User: How does this starting minibinder sit on its target, the bacterial chemotaxis protein CheW?

Starting design: QRFPFPDHPDMTDEQNNLYYRIVLYVFYYEVDPFDDDEEEKEKIREKFDVSVEEFDEVYERVMEDAREFERRERERERQ

Target: MQNALQTRVDETRNELIQLVSFKLEEEEYGVNVLKVREIIRMPSITRVPNTPHYVEGVINLRGKVIPIISMRKRFGLPEGENSSQTRIMVMDMEGELMGFVVDAVSEVIRISESEIQPPPAVVNSAVEQECLSGVINQTERLLFFLDLEKLITQDERRLFSGMI

A model of the two together, with the target as the first chain:
Amino acid sequence: MQNALQTRVDETRNELIQLVSFKLEEEEYGVNVLKVREIIRMPSITRVPNTPHYVEGVINLRGKVIPIISMRKRFGLPEGENSSQTRIMVMDMEGELMGFVVDAVSEVIRISESEIQPPPAVVNSAVEQECLSGVINQTERLLFFLDLEKLITQDERRLFSGMI
Amino acid sequence: QRFPFPDHPDMTDEQNNLYYRIVLYVFYYEVDPFDDDEEEKEKIREKFDVSVEEFDEVYERVMEDAREFERRERERERQ
């Protein structure tokens, strides 16, 4: 019989998932930490002509050219100026790296998968409907759990592949 | 069960970006901030492909912050 303490710790870890939480305006969102490759401060972004308005351009991250998307613009939120809290989340999107500009990145957290409630059956925001995977009620706040791979269309994937 | 992403105005952008990379790694793999394991530290540095000079200062900052955060959490749980 295995050491009971070690076995119990391993079983508890298998029930938890880890999220990176971030902000857009007053709302807080979470993404699976396994999809987040890096979180970086705002670098100089090289603009690419003839791209949708929510595409900021590309950056070079240690030799890799990565397209950068504004989450505010992609979600149809009012544009704001960047602040000292503005970050790019570099995400692994089905094997391709993409950067998402967010207002702030708050923390990395562990939660039980049972804490993720299903999303509403009908959601009026077309963008959130595409990528909202659940809602997490954490103490005195709600986190909107997103699957950003569902946000990016096939046309967008072809576009981004042409940019790098 | 959580680790904030603090803003470190004293860090360069390169240092801060490395700080976040290390936080994500140590949080996911539950690296013990109280265990002075040089082999684990070297594995992390090699994975990130950074020089010893770039890595050591930032890594130590992450571990100091992690230790402080854990002490505060233990204090809250005892009260």
């Amino acid at each position: 019989m295995q050491n009971a303490l070690q076995t119990r710790v391993d079983e508890t870890r298998n029930e938890l998932i880890q999220l990176v939480s971030f902000k857009l305006e007053e709302e807080e969102y979470g993404v699976n930490v396994l999809k987040v490759r890096e979180i970086i401060r705002m670098p100089s972004i090289t603009r690419v002509p003839n791209t949708p308005h929510y595409v900021e351009g590309v950056i070079n991250l240690r030799g890799k050219v990565i397209p950068i998307i504004s989450m505010r613009k992609r979600f149809g939120l009012p544009e704001g100026e960047n602040s000292s809290q503005t970050r790019i989340m570099v995400m692994d999107m089905e094997g391709e790296l993409m950067g998402f500009v967010v207002d702030a990145v708050s923390e990395v957290i562990r939660i039980s998968e049972s804490e993720i409630q299903p999303p509403p059956a009908v959601v009026n925001s077309a963008v959130e409907q595409e990528c909202l995977s659940g809602v997490i009620n954490q103490t005195e706040r709600l986190l909107f759990f997103l699957d950003l791979e569902k946000l990016i269309t096939q046309d967008e994937r072809r576009l981004f592949s042409g940019m790098i | 069960q959580r680790f904030p992403f603090p803003d470190h105005p004293d860090m360069t952008d390169e240092q801060n970006n490395l700080y976040y990379r290390i936080v994500l790694y140590v949080f996911y793999y539950e690296v013990d901030p109280f265990d002075d394991d040089e082999e684990e530290k070297e594995k992390i540095r090699e994975k990130f492909d950074v020089s010893v000079e770039e890595f050591d200062e930032v890594y130590e900052r992450v571990m100091e912050d992690a230790r402080e955060f854990e002490r505060r959490e233990r204090e809250r749980e005892r009260q």

Advisor: The binder's short first strand pairs with the target strand around V108, and the following loop sets F5 against target I39 and V105 through V108. The binder's first helix runs across target E38 through R41 and ends near Q18, V33 and L34. All structures and binding changes here come from computation, with nothing measured at the bench. Each trial is compared with the template, meaning the best design so far.

User: What does D7L do in the binder's loop?

Advisor: Computed binding goes down sharply. Binder D7 forms salt bridges with target R41 and R87 and a hydrogen bond with Q85. A leucine side chain can do neither, which probably explains the loss, though the mutant cannot be placed reliably enough to read its contacts. D7 stays.

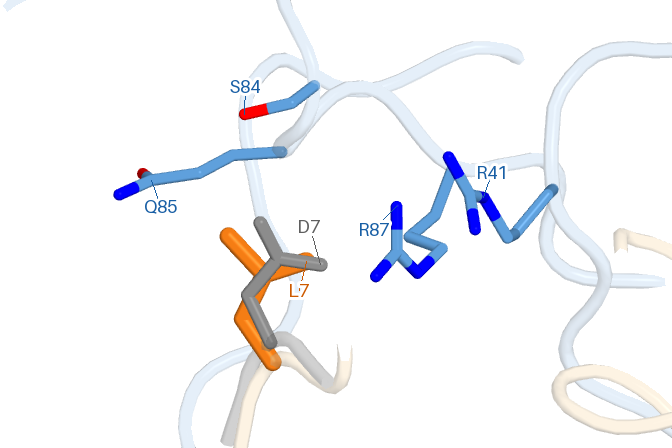
D7L is shown with the old side chain in gray, the new one in orange, and target residues including R41, Q85 and R87 in blue. Throughout, dashed lines are the polar contacts of just the one model drawn; the text follows the consensus of the predictions, so the two can differ.

User: And F27L, in the first helix?

Advisor: It is a predicted loss, so F27 is retained. The ring lies against target Q18, V108, I109 and R110, while the smaller leucine reaches only V108 and loses a backbone hydrogen bond to R110. Binder Y28 also slips away from target Q18 and V33.

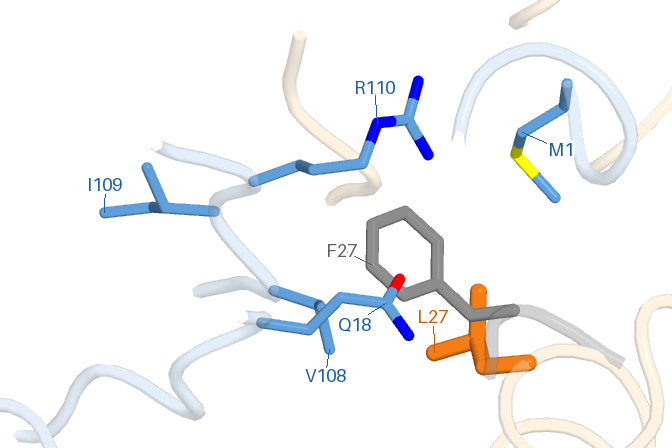
F27L is shown with target Q18, V108, I109 and R110.

User: How does R2M fare in the binder's strand?

Advisor: It underperforms badly in silico and is dropped. Binder R2 makes a salt bridge with target E107, hydrogen bonds to Q138, and rests against E107 and I109. Methionine keeps only the packing with E107, suggesting that a nonpolar chain is a poor partner for this acidic spot.

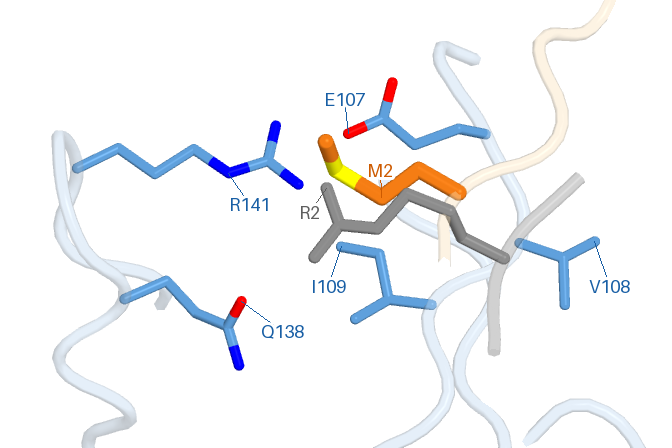
R2M is shown with target E107, I109, Q138 and R141.

User: What about its neighbor, with F3A?

Advisor: That mutation is computed to be strongly unfavorable, and F3 stays. Binder F3 shares a backbone hydrogen bond with target V108, whereas alanine has no lasting target contact. Since alanine has the same backbone groups, the ring may help indirectly by holding the strand in position.

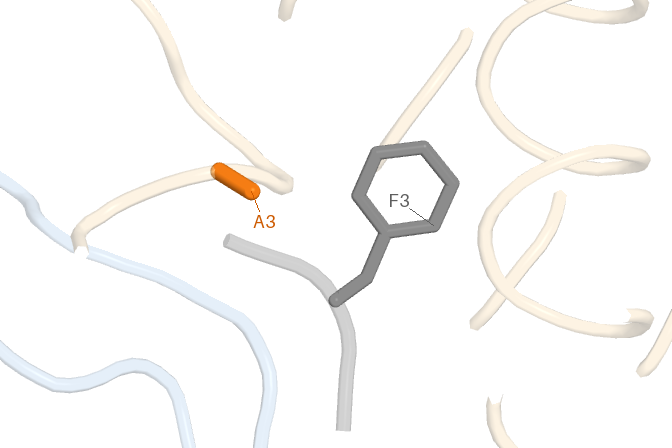
F3A is shown with the old binder overlaid on the new pose.

User: What happens with F27I?

Advisor: Computed binding is essentially unchanged, and the template stays. Like leucine, isoleucine touches only target V108, and binder Y28 again loses target Q18 and V33. Here binder L24 gains contact with target V36, which might compensate, but the contacts do not clearly explain why the two isomers differ.

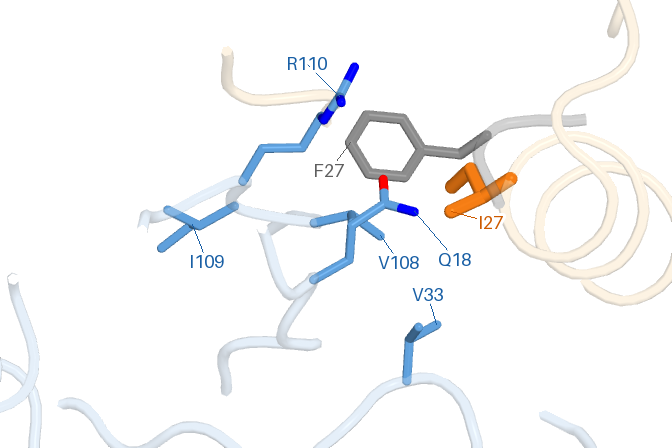
F27I is shown with target Q18, V108, I109 and R110.

User: And L24Y, in the same helix?

Advisor: It brings a large predicted loss and is discarded. Binder L24 rests on target I39, a natural hydrophobic pairing. Tyrosine may be too bulky for the site, but its modelled placement is too uncertain to confirm that.

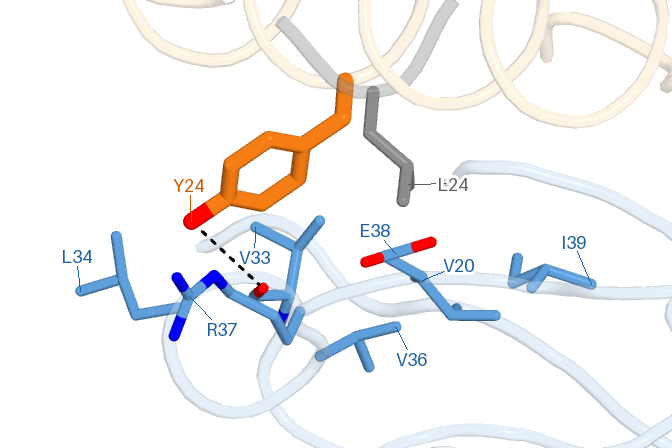
L24Y is shown with target V20, V33, V36 and I39.

User: What does Y28Q do at the end of that helix?

Advisor: Computed binding goes up, and Y28Q enters the template. Tyrosine lies against target Q18, V33 and L34. Glutamine keeps V33 and L34 and adds hydrogen bonds to the target backbone at V33 and V36, so its amide probably satisfies polar groups that the ring does not. Elsewhere, binder F5 gains contact with target V20, and binder L24 with target V36.

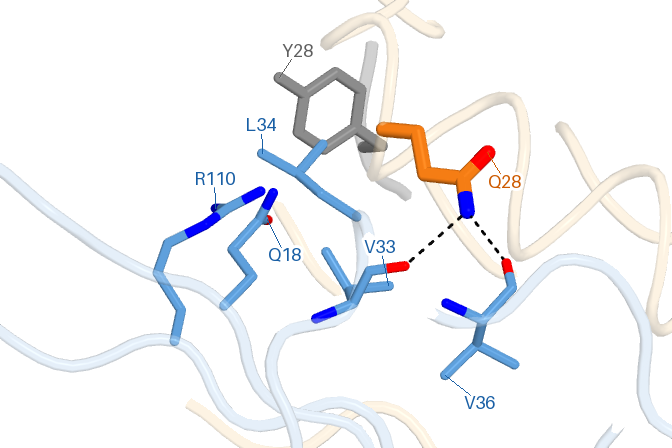
Y28Q is shown with target Q18, V33, L34 and V36.

User: And D13Y, at the other end?

Advisor: It underperforms the new template in silico, so D13 remains. Tyrosine still leans on target R41, but trades the aspartate's salt bridge for a hydrogen bond to that residue's backbone. A negative charge seems to suit this arginine better.

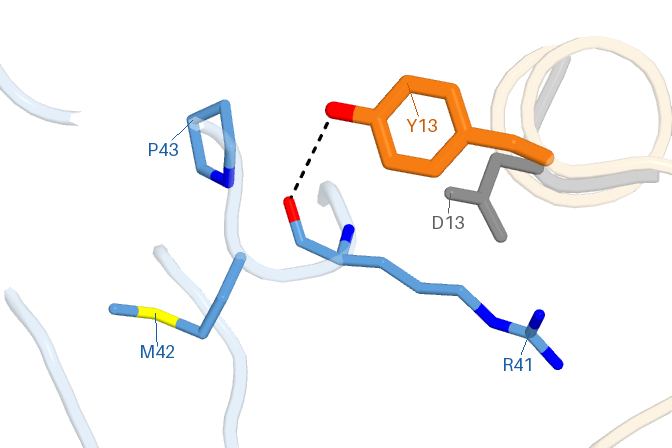
D13Y is shown with target R41, M42 and P43.

User: How does R2N compare?

Advisor: It is a predicted gain and joins Y28Q in the template. Asparagine replaces the salt bridge to target E107 with a hydrogen bond and gives up Q138, but still packs with E107 and I109. It also removes a positive charge near target R141. Methionine removes that charge too, so the likely benefit is relieving repulsion while keeping both the polar link and the packing.

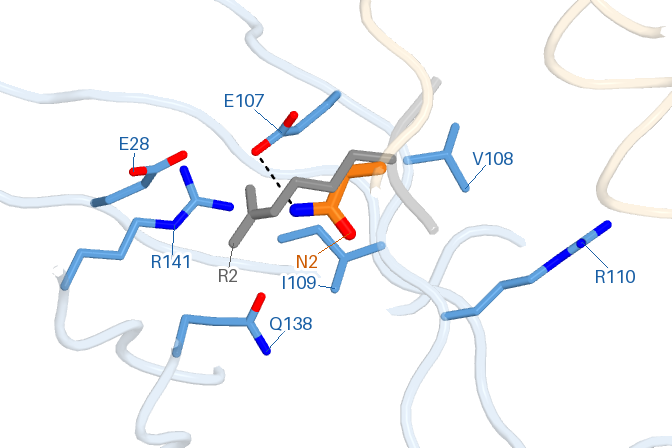
R2N is shown with target E107, I109, Q138 and R141.

User: What comes of L24M?

Advisor: Computed binding goes down steeply, and L24 is kept. In this template, leucine sits against target V36, E38 and I39. Methionine extends to V20 and V33 but leaves E38, while binder R21 loses its salt bridge to E38 and binder F5 loses target V20. The longer side chain may gain its reach at the expense of its neighbors.

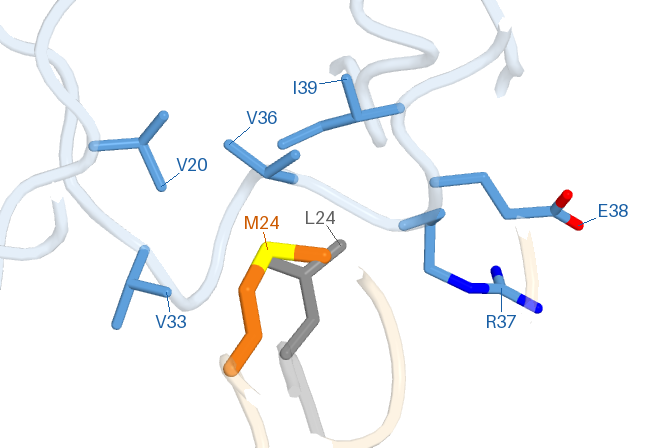
L24M is shown with target V20, V33, V36, E38 and I39.

User: What about E40W, in the binder's second helix?

Advisor: It is computed to be unfavorable and is left out. Neither side chain keeps in contact with the target. Binder N2 loses its hold on target E107, and binder F5 on target V20, but the contacts do not show how the mutation would cause this.

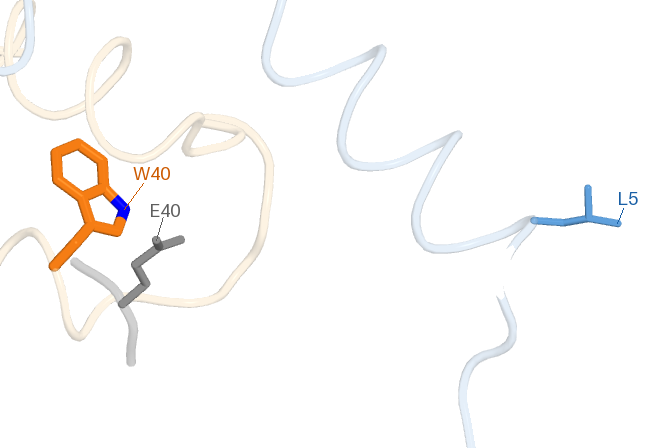
E40W is shown with target L5.

User: And F5Y, in the loop?

Advisor: The predicted loss is large, so F5 stays. Tyrosine preserves the backbone hydrogen bond with target S106 and the packing with I39, V105 and S106, but loses V20, E107 and V108. The added hydroxyl probably fits poorly in this largely hydrophobic patch and displaces the ring.

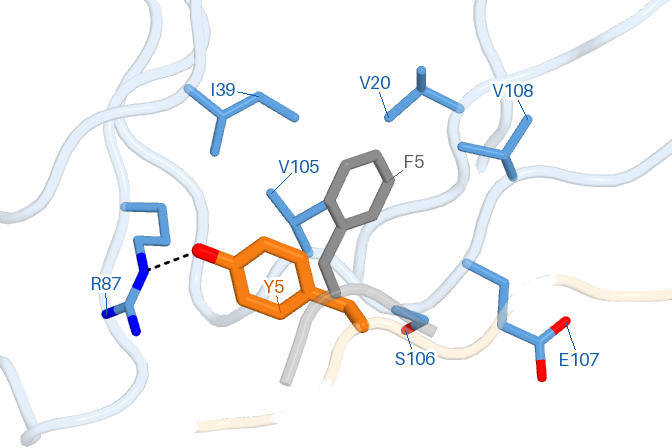
F5Y is shown with target V20, I39 and V105 through V108.

User: What does L24S do?

Advisor: It underperforms by a wide margin in silico and is set aside. Serine hydrogen bonds to the backbone of target V36 but gives up leucine's packing, and binder Q28 loses target V33. Together with tyrosine and methionine, this suggests that the site needs both the hydrophobicity and the shape of leucine.

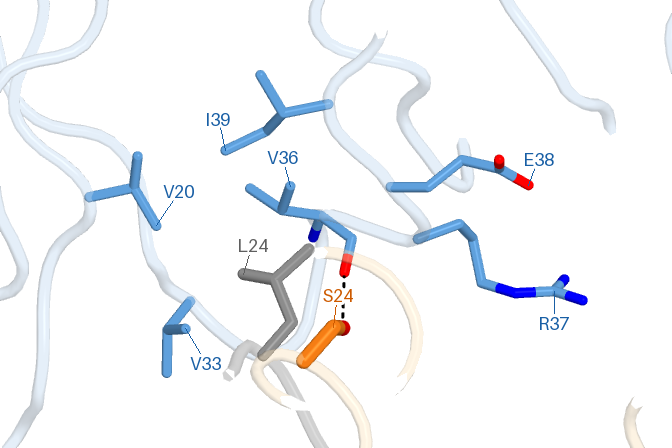
L24S is shown with target V33, V36, E38 and I39.

User: How about N2Q?

Advisor: Computed binding goes down, so N2 is retained. Glutamine still touches target E107 but loses the hydrogen bond to it and the contact with I109. Its extra methylene may carry the amide out of position.

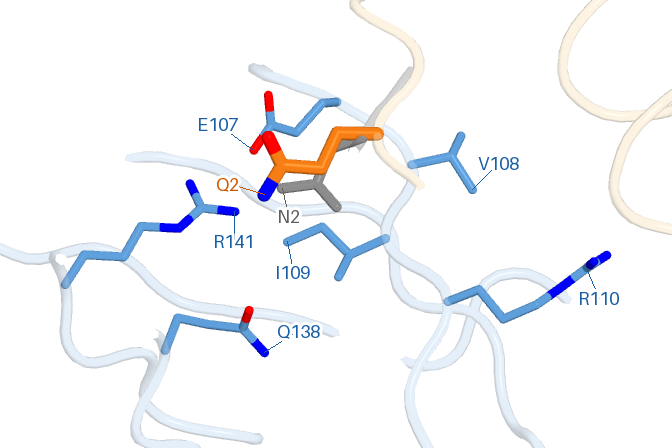
N2Q is shown with target E107 and I109.

User: And Y20D, in the first helix?

Advisor: It outperforms the template in silico and is carried forward. Tyrosine rests on target I39 and hydrogen bonds to R87. Aspartate exchanges both for a salt bridge with target R41, while binder D13 loses its own bridge to that arginine. Position 20 may be the better place from which to pair with this charge.

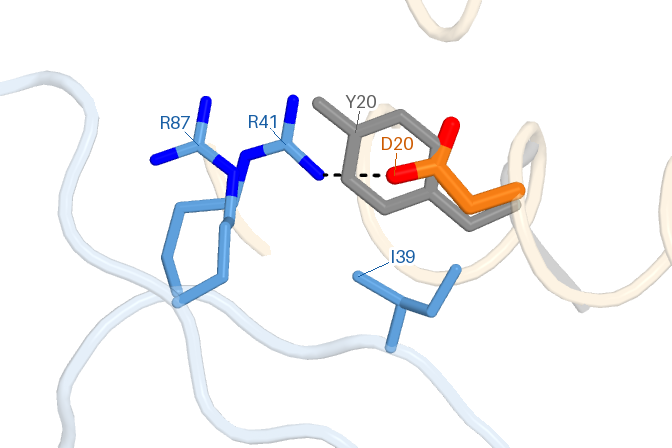
Y20D is shown with target I39, R41 and R87.

User: What happens with F3Y?

Advisor: It is computed to be about neutral, and the template keeps F3. Both residues make the backbone hydrogen bond with target V108. Given the alanine result, this fits the idea that an aromatic ring supports the strand, with room here for a hydroxyl.

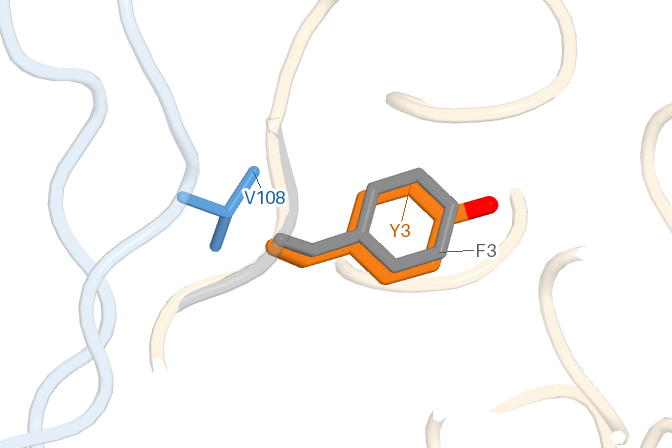
F3Y is shown with target V108.

User: Which design comes out best overall?

Advisor: The R2N/Y20D/Y28Q design does, with a large predicted gain over the start and a confidently modelled interface.

Final design: QNFPFPDHPDMTDEQNNLYDRIVLYVFQYEVDPFDDDEEEKEKIREKFDVSVEEFDEVYERVMEDAREFERRERERERQ

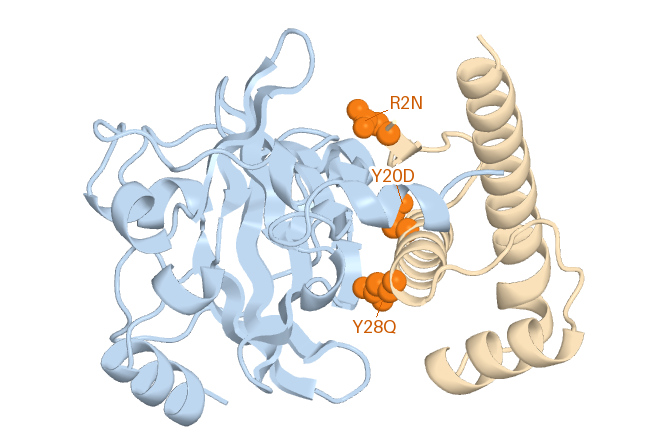
The final complex is shown with the target in pale blue, the binder in pale orange, and the R2N/Y20D/Y28Q side chains as orange spheres.

User: So what does CheW want from a binder?

Advisor: The predictions favor a strand paired with target V108, with an aromatic residue at binder position 3 and asparagine at position 2 to meet target E107 and I109. For the hydrophobic surface around target I39, they favor binder F5 and L24. Acidic side chains at binder positions 7 and 20 suit the basic patch of target R41 and R87, and glutamine at binder position 28 reaches the target backbone at V33 and V36. Binder position 27 accepts phenylalanine or isoleucine.

They argue against methionine or glutamine at binder position 2, alanine at 3, leucine at 7 or 27, tyrosine at 13 and tryptophan at 40. Binder positions 5 and 24 look especially sensitive to fit: leucine outperforms every replacement tried at 24 in silico, and even the conservative mutations F5Y and L24M bring large predicted losses.